# Substitutions in a nanobody against acyl carrier protein

The target is a bacterial acyl carrier protein: MTKEKFLEHLEDALQLDYKLSIDANLEDIEEYDSLGLISVIALYNHLFNVNIPGKILRECKNINDLIALIPSEHLES

The starting nanobody, numbered sequentially along its chain, is: QVQLVESGGGLVQPGGSLRLSCAASGFTFDKHIMNWVRQPPGKGLEWVSGISPSGKRTVYADSVEGRFTIIRDNDKKMVYLQMTSLKTEDTAVYYCAKDVQYDSLNNIISPEHEGQGTQVTVSS

In silico complex, binder last:
Amino acid sequence: MTKEKFLEHLEDALQLDYKLSIDANLEDIEEYDSLGLISVIALYNHLFNVNIPGKILRECKNINDLIALIPSEHLES
Amino acid sequence: QVQLVESGGGLVQPGGSLRLSCAASGFTFDKHIMNWVRQPPGKGLEWVSGISPSGKRTVYADSVEGRFTIIRDNDKKMVYLQMTSLKTEDTAVYYCAKDVQYDSLNNIISPEHEGQGTQVTVSS
């Protein structure tokens, strides 16, 4: 899965009506709240078969932090 | 003082419908995510659905998606759960909640649920 494809999945999971920049900070994304975290937990489970604790997701600061949680076997250049 | 009062539960047959209500007071209702959680007999709390402060975003557990609809009315400070196509597995006490917290295994822990809940029983 490419970084761009992951962003599309993230946009859908957070139900955004706009495109995310790869450089975005999560504090600037209003939808990255307790409701969004539930959706993102489900996203990682569905796409990568991993269960990321909500605490870890809450501590992420930017899109690159989220990409770093993707198992390396699932990430493409 | 935060108060959440659930109502609208009852006994229904499989395939039936119910609408749950939650009356909220004691906080700035339109600034908070609202949730429904349920406790099946002898089990822990299970998150059912959540709705954003404006009502524009709704999210559902996989087990209820397509059958349940969460709605809020910010003027009346109400949250509703419209349930259709009910199954025996939906039998539980239903609570509305202002916030939910998760442990390291993503189980719901210690939400400040403020009411007694409302019993939904789905049985033949």

Every structure and outcome here comes from computer prediction, with nothing measured in an assay.

## Glycine 50 to leucine, asparagine 106 to methionine

Problem: Do these two binder substitutions tend to improve or spoil binding?

Solution: They are predicted to spoil it badly, so the starting design remains the reference. There, binder Gly50 grazes target Leu35, while binder Asn106 rests on target Ile41 and hydrogen-bonds to Asn51 and the backbones of Ile52 and Gly54. The new design cannot be placed reliably. Leucine may crowd the site, and methionine lacks asparagine's hydrogen-bonding amide, but either could be responsible.

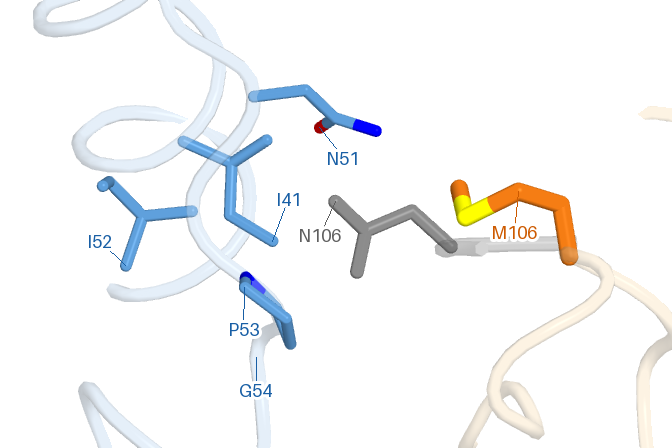
Asparagine 106 to methionine, overlaid on the earlier pose, with the old side chain gray, the new orange, and target Ile41, Asn51, Ile52 and Gly54 blue. These views use one predicted model apiece and draw its polar contacts as dashes; the text counts only contacts that most of the models share.

## Threonine 58 to valine, serine 104 to asparagine

Problem: Does this pair strengthen the binder's hold on the target?

Solution: Yes, predicted binding strengthens, and this design becomes the reference. Binder position 58 keeps its hydrogen bond to target Gln15, made through its backbone. Position 104 trades a glancing contact with target Pro53 for one with Ile41, and binder Ile33 gains packing against target Ser34. These small shifts do not reveal which substitution helps.

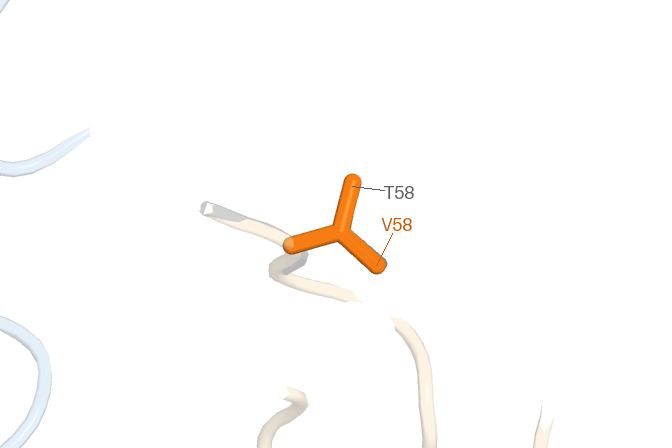
Threonine 58 to valine, with no target residue near enough to draw.

## Isoleucine 51 to phenylalanine, serine 52 to aspartate

Problem: What's the verdict on changing these binder neighbours together?

Solution: Unfavourable, with weaker predicted binding than the reference. Both positions only brush target Leu35, before and after, so the contacts do not explain the loss.

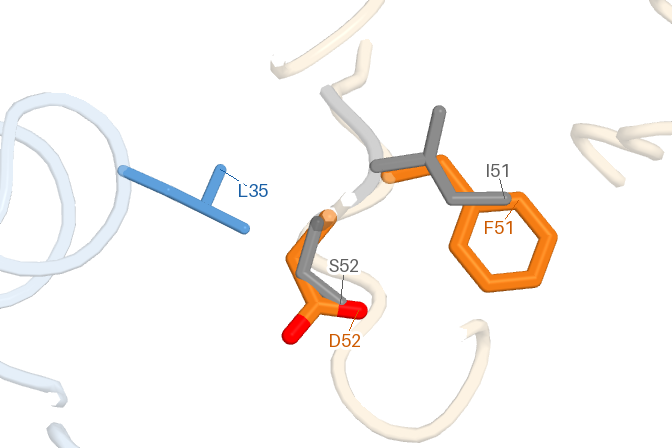
Isoleucine 51 to phenylalanine and serine 52 to aspartate, beside target Leu35.

## Serine 52 to tryptophan

Problem: What is the effect of serine 52 to tryptophan?

Solution: Negative, and strongly so in the prediction. Binder Ser52 sits at the edge of target Leu35 in the reference, whereas the tryptophan design has no dependable bound arrangement. A large double ring probably needs more room than this spot offers.

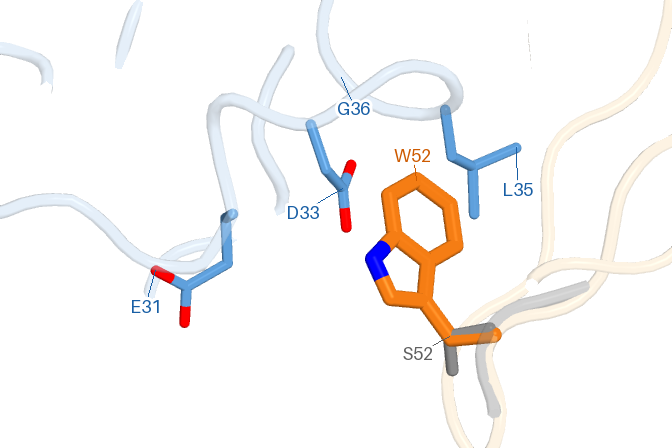
Serine 52 to tryptophan, overlaid on the earlier pose near target Glu31, Asp33, Leu35 and Gly36.

## Glycine 50 to lysine, asparagine 104 to tryptophan

Problem: What happens to binding when the design carries both substitutions?

Solution: It is expected to fall sharply. In the reference, binder Gly50 and Asn104 lightly touch target Leu35 and Ile41, respectively. With both enlarged, no convincing complex emerges. Crowding at either site, or a buried lysine charge, could be the cause.

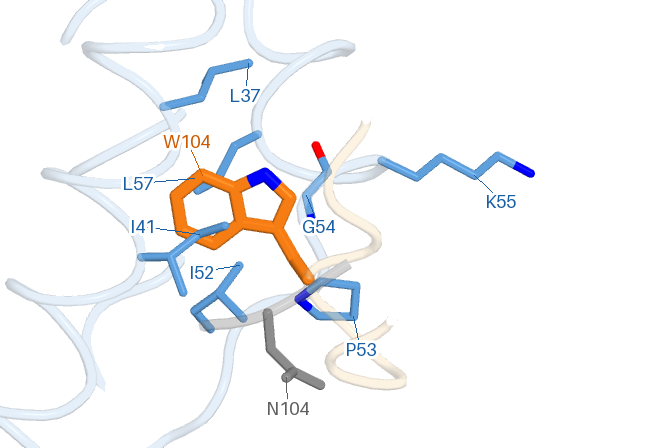
Asparagine 104 to tryptophan, overlaid on the earlier pose near target Ile41, Pro53, Gly54 and Lys55.

## Valine 58 to tryptophan, leucine 105 to phenylalanine

Problem: Would you expect these aromatic substitutions to improve or spoil binding?

Solution: They spoil predicted binding, and the reference stands. Binder Trp58 retains the backbone hydrogen bond to target Gln15. Binder Leu105, however, lies against target Ala42, and Phe105 finds no lasting partner. Losing that nonpolar contact may matter, although the tryptophan could also contribute.

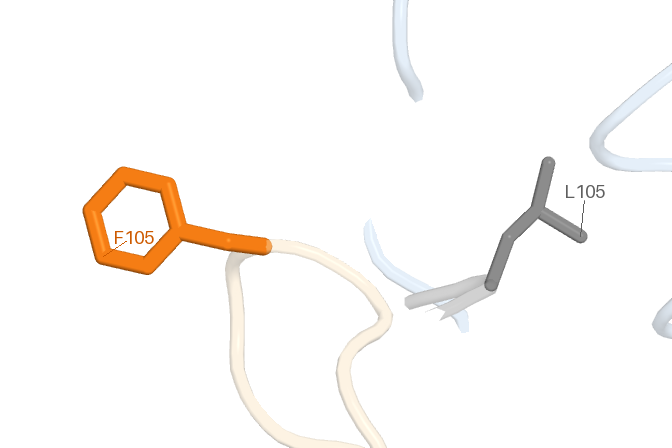
Leucine 105 to phenylalanine, with the earlier binder overlaid on the new pose and no target residue within drawing range.

## Valine 58 to alanine, aspartate 103 to lysine

Problem: Do these substitutions tighten the binder's grip?

Solution: No, modelled binding gets weaker. Binder Ala58 only skims target Gln15, where valine makes a backbone hydrogen bond. Binder position 103 keeps its main-chain bond to the backbone of target Gly54 despite the charge reversal. Alanine may hold the backbone less firmly, or the new positive charge may be unwelcome; this design cannot separate the two.

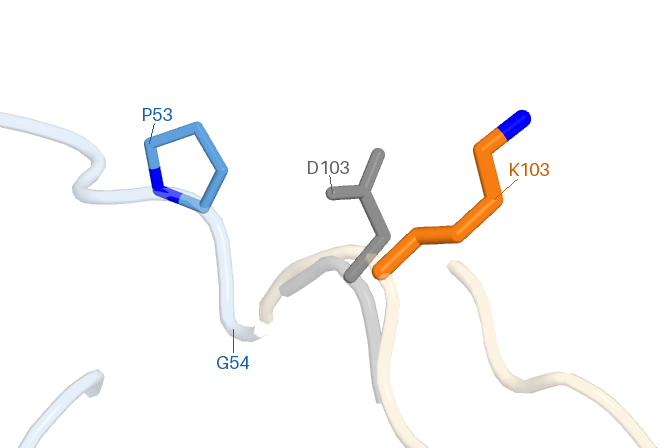
Aspartate 103 to lysine, beside target Pro53 and Gly54.

## Arginine 57 to histidine, valine 59 to glutamine

Problem: How should we judge this pair?

Solution: Very unfavourable, with far weaker predicted binding and no trustworthy placement. In the reference, binder Arg57 forms a salt bridge with target Asp33, hydrogen-bonds to the Glu31 backbone and leans on Glu31 and Leu35. Binder Val59 also covers that leucine. Histidine is shorter and mostly neutral, and glutamine is polar, so both the charge pairing and the nonpolar cover plausibly suffer.

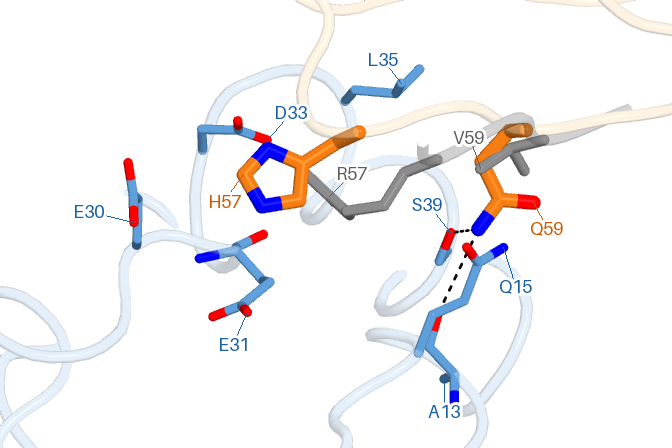
Arginine 57 to histidine and valine 59 to glutamine, with target Gln15, Glu31, Asp33 and Leu35.

## Arginine 57 to methionine, leucine 105 to tyrosine

Problem: What verdict describes their effect on binding?

Solution: Negative, by a wide computed margin. The reference has binder Arg57 engaging target Glu31, Asp33 and Leu35, and binder Leu105 against target Ala42, but this design settles nowhere with confidence. Methionine has length without charge and cannot make the salt bridge. That is a likely cause, though the tyrosine arrives with it.

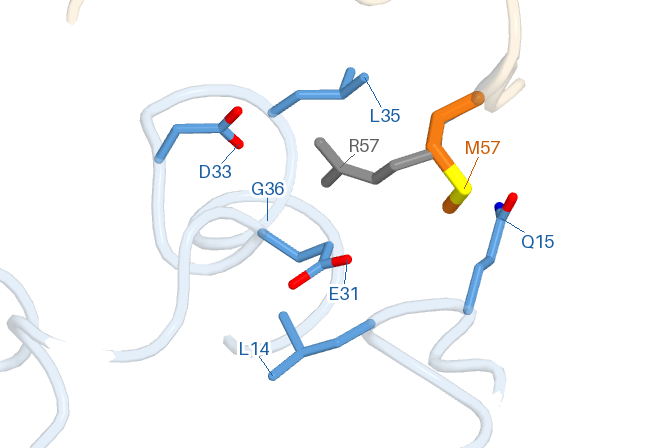
Arginine 57 to methionine, overlaid on the earlier pose near target Glu31, Asp33 and Leu35.

## Tyrosine 102 to valine

Problem: What happens to binding with tyrosine 102 to valine?

Solution: It is predicted to go up, and Val102 joins Val58 and Asn104 in the new reference. Binder Val102 preserves tyrosine's packing against target Ile38 and adds a backbone hydrogen bond to target Arg58. The compact side chain may let the loop approach more closely while still offering a nonpolar surface.

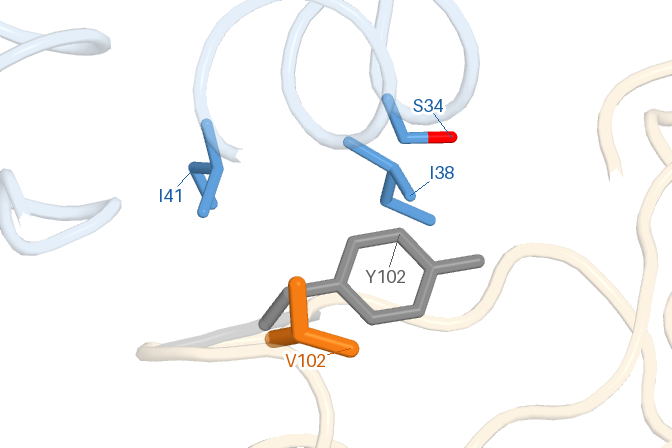
Tyrosine 102 to valine, beside target Ser34, Ile38 and Ile41.

## Isoleucine 109 to leucine

Problem: Does isoleucine 109 to leucine tend to help or harm binding?

Solution: It seems to do neither in the prediction, so the reference keeps isoleucine. Either binder residue makes only slight contact with target Arg58, consistent with an exchange between similar nonpolar side chains.

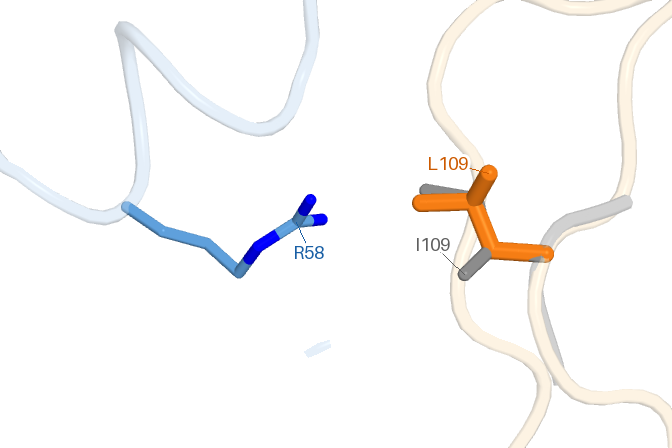
Isoleucine 109 to leucine, beside target Arg58.

## Isoleucine 51 to leucine, arginine 57 to glutamate

Problem: Does the binder hold on more strongly with these substitutions?

Solution: No, predicted binding gets much weaker, and the complex becomes uncertain. In the reference, binder Ile51 hardly meets target Leu35, while binder Arg57 contacts target Gln15, Glu31 and Leu35 and pairs with Asp33. Glutamate would put a negative charge beside two acidic residues. Repulsion is the natural suspect, although the leucine is not tested alone.

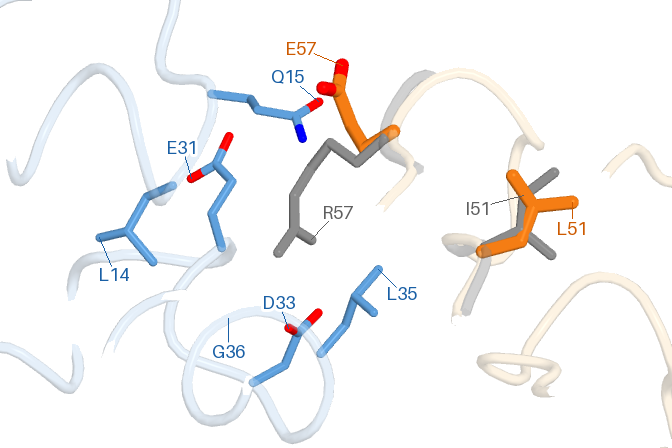
Arginine 57 to glutamate and isoleucine 51 to leucine, overlaid on the earlier pose near target Glu31, Asp33 and Leu35.

## Leucine 105 to tyrosine

Problem: What's the verdict on leucine 105 to tyrosine by itself?

Solution: Favourable: predicted binding improves, making this the reference. Binder Leu105 only grazes target Ile38 in the outgoing reference, whereas Tyr105 lies against target Lys55, whose long hydrocarbon stem can suit an aromatic ring.

Binder Val102 gains packing with target Leu37, and binder Asn104 takes over from Asp103 in bonding to the target's Gly54 backbone. Binder Arg57 gains a hydrogen bond to the target's Leu14 backbone but leaves Leu35, and binder Ile33 leaves target Ser34. The result also points to methionine as the trouble in the earlier pairing, though the reference has since changed.

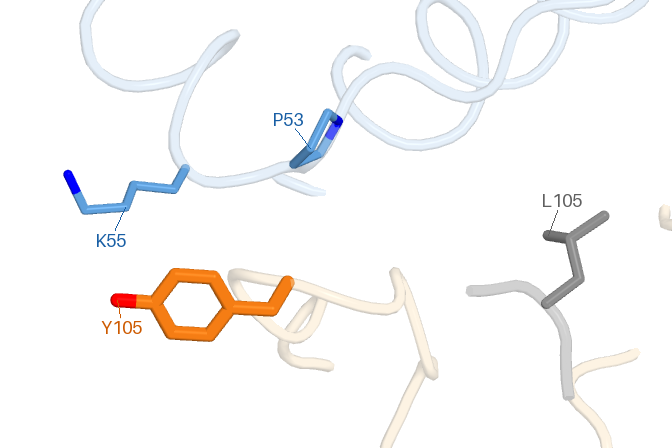
Leucine 105 to tyrosine, with the earlier binder overlaid on the new pose beside target Pro53 and Lys55.

## Asparagine 104 to serine

Problem: How does asparagine 104 to serine affect binding?

Solution: Negatively, with a large predicted loss. Binder Asn104 makes backbone-to-backbone hydrogen bonds with target Gly54 and Lys55, rests on Lys55 and hydrogen-bonds to target Arg58. Serine merely brushes target Asn51 and Pro53. Binder Val102 also loses its contacts with target Leu37 and Arg58, suggesting that asparagine helps position the surrounding loop.

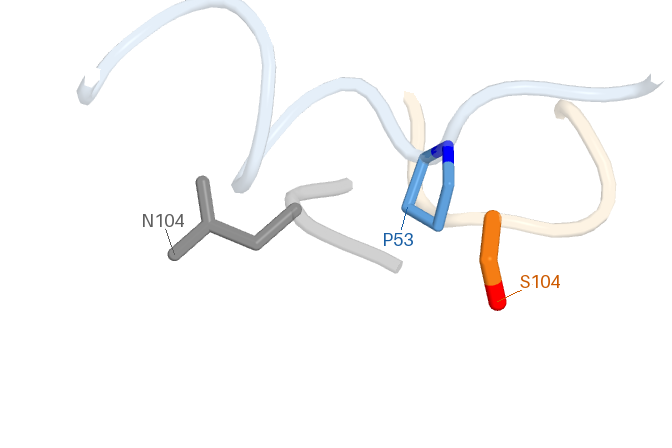
Asparagine 104 to serine, with the earlier binder overlaid on the new pose beside target Pro53.

## Isoleucine 51 to lysine

Problem: Where does binding go with isoleucine 51 to lysine?

Solution: It is expected to drop steeply. Either residue scarcely touches target Leu35, yet binder Val102 loses target Leu37, and binder Asn104 loses its backbone bonds to target Gly54 and Lys55. The effect appears indirect: isoleucine may support the nanobody's own nonpolar interior, where a charge would fit poorly.

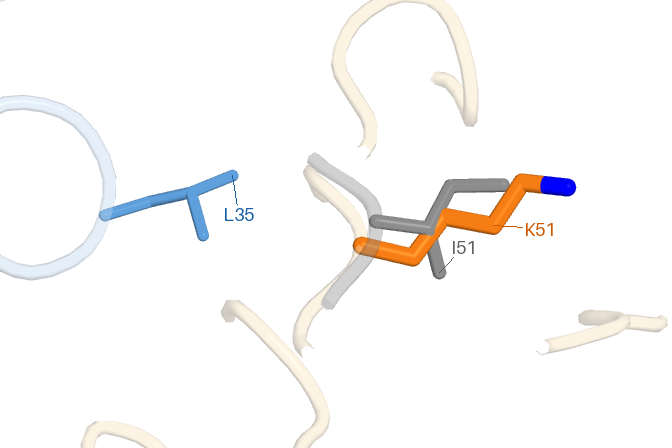
Isoleucine 51 to lysine, beside target Leu35.

## Arginine 57 to leucine, tyrosine 105 to aspartate

Problem: Can you say whether this pair improves or spoils binding?

Solution: It spoils modelled binding severely, leaving no credible docked arrangement. Leucine cannot reproduce binder Arg57's salt bridge to target Asp33 or its hydrogen bonds to the Leu14 and Glu31 backbones. Aspartate might attract target Lys55, but it lacks the ring that binder Tyr105 lays against it. Either loss could contribute.

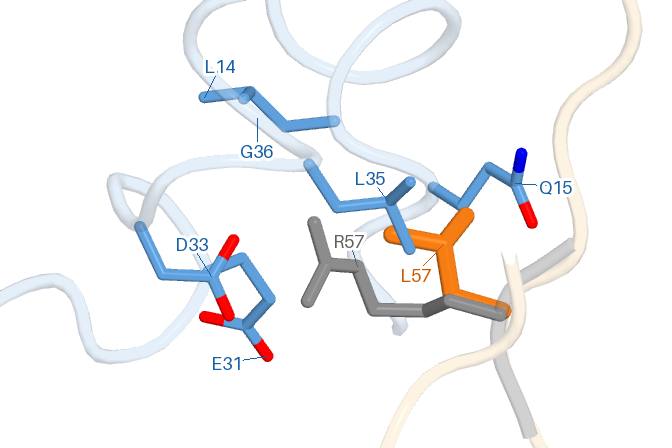
Arginine 57 to leucine, overlaid on the earlier pose near target Leu14, Gln15, Glu31 and Asp33.

## Valine 100 to serine

Problem: Does valine 100 to serine strengthen the hold on the target?

Solution: No, computed binding is far weaker. Binder Val100 lightly touches target Ser34 and Ile38, and serine keeps only the first. Although binder Val102 gains packing with target Ser34, binder Asn104 loses its backbone bonds to target Gly54 and Lys55, and binder Arg57 its bond to target Leu14. The branched, nonpolar valine may brace the binding loop.

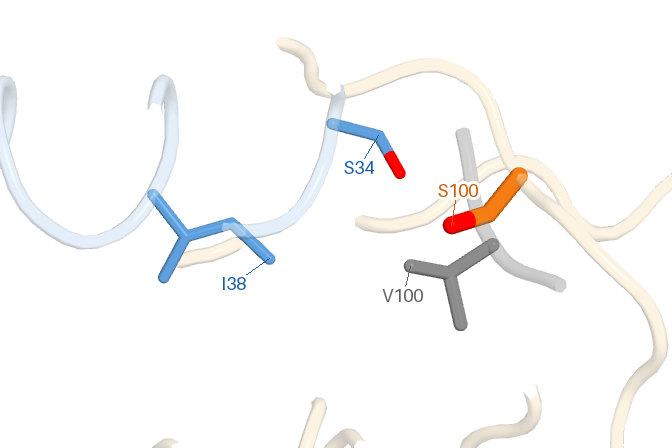
Valine 100 to serine, beside target Ser34 and Ile38.

## Valine 102 to isoleucine

Problem: What is your verdict on valine 102 to isoleucine?

Solution: Unfavourable, with much weaker predicted binding. Binder Ile102 meets target Ile41, giving up valine's packing with Leu37 and Ile38 and its backbone bond to target Arg58. Binder Asn106 gains contacts with target Ile41 and Ile52, but binder Asn104 loses its hold on target Gly54 and Lys55. One extra carbon seems enough to shift the loop.

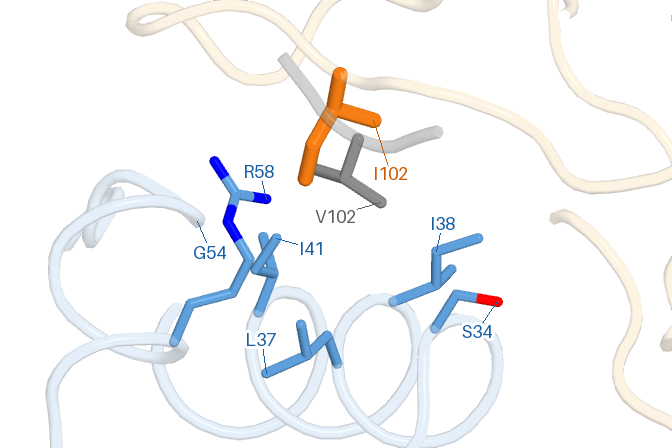
Valine 102 to isoleucine, among target Leu37, Ile38, Ile41 and Arg58.

## Tyrosine 105 to proline

Problem: What becomes of binding with tyrosine 105 to proline?

Solution: It is predicted to go down, leaving the reference unchanged. Binder Tyr105 rests on target Lys55, while proline makes no persistent contact. The backbone bond to target Gly54 returns from binder Asn104 to Asp103, and binder Val102 loses target Leu37 and Arg58. Both the missing aromatic ring and proline's constrained backbone may play a part.

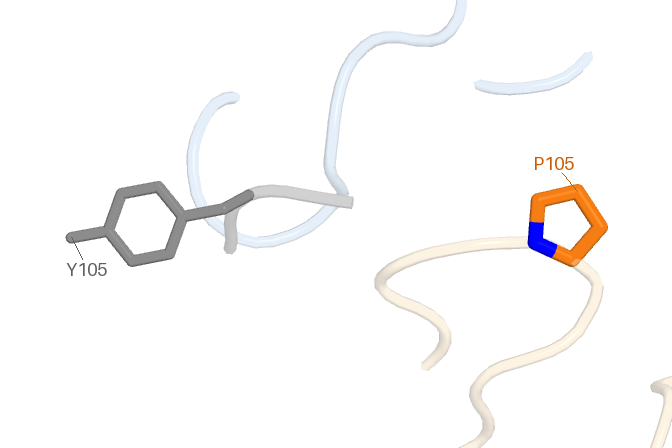
Tyrosine 105 to proline, with the earlier binder overlaid on the new pose and no target residue close enough to show.

## The resulting design and what the target wants

The best design carries threonine 58 to valine, tyrosine 102 to valine, serine 104 to asparagine and leucine 105 to tyrosine. Its interface is confidently modelled, and its predicted binding is far better than that of the start.

Its sequence is: QVQLVESGGGLVQPGGSLRLSCAASGFTFDKHIMNWVRQPPGKGLEWVSGISPSGKRVVYADSVEGRFTIIRDNDKKMVYLQMTSLKTEDTAVYYCAKDVQVDNYNNIISPEHEGQGTQVTVSS

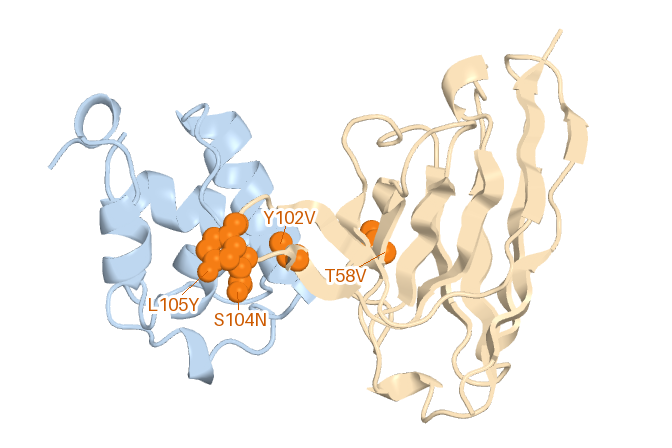
The whole final complex, with the target pale blue, the binder pale orange and side chains that differ from the start as orange spheres.

The predictions favour arginine at binder position 57, where it pairs with target Asp33 and bonds to the Leu14 and Glu31 backbones. Every design replacing it fares far worse, though each includes a second substitution. Against the target's helical surface, the favoured design presents nonpolar side chains: binder Ile33 and Val59 on target Leu35, and binder Trp47, Val102 and Ile109 on target Ile38. At position 102, compact valine outperforms both tyrosine and isoleucine.

Around target Gly54, Lys55 and Arg58, the predictions favour a hydrogen-bonding asparagine at binder position 104 and a tyrosine ring at 105. Binder Val58 bonds through its backbone to target Gln15. Binder Asn107 bonds to the target's Ile52 and Gly54 backbones, and binder Asp62 to target His46, though neither of these two positions is varied.

The predictions argue against tryptophan at binder position 52, proline at 105 and, less certainly, bulk at 50. They also disfavour lysine at 51 and serine at 100, where nonpolar side chains hardly touch the target yet appear to keep the binding loop in place.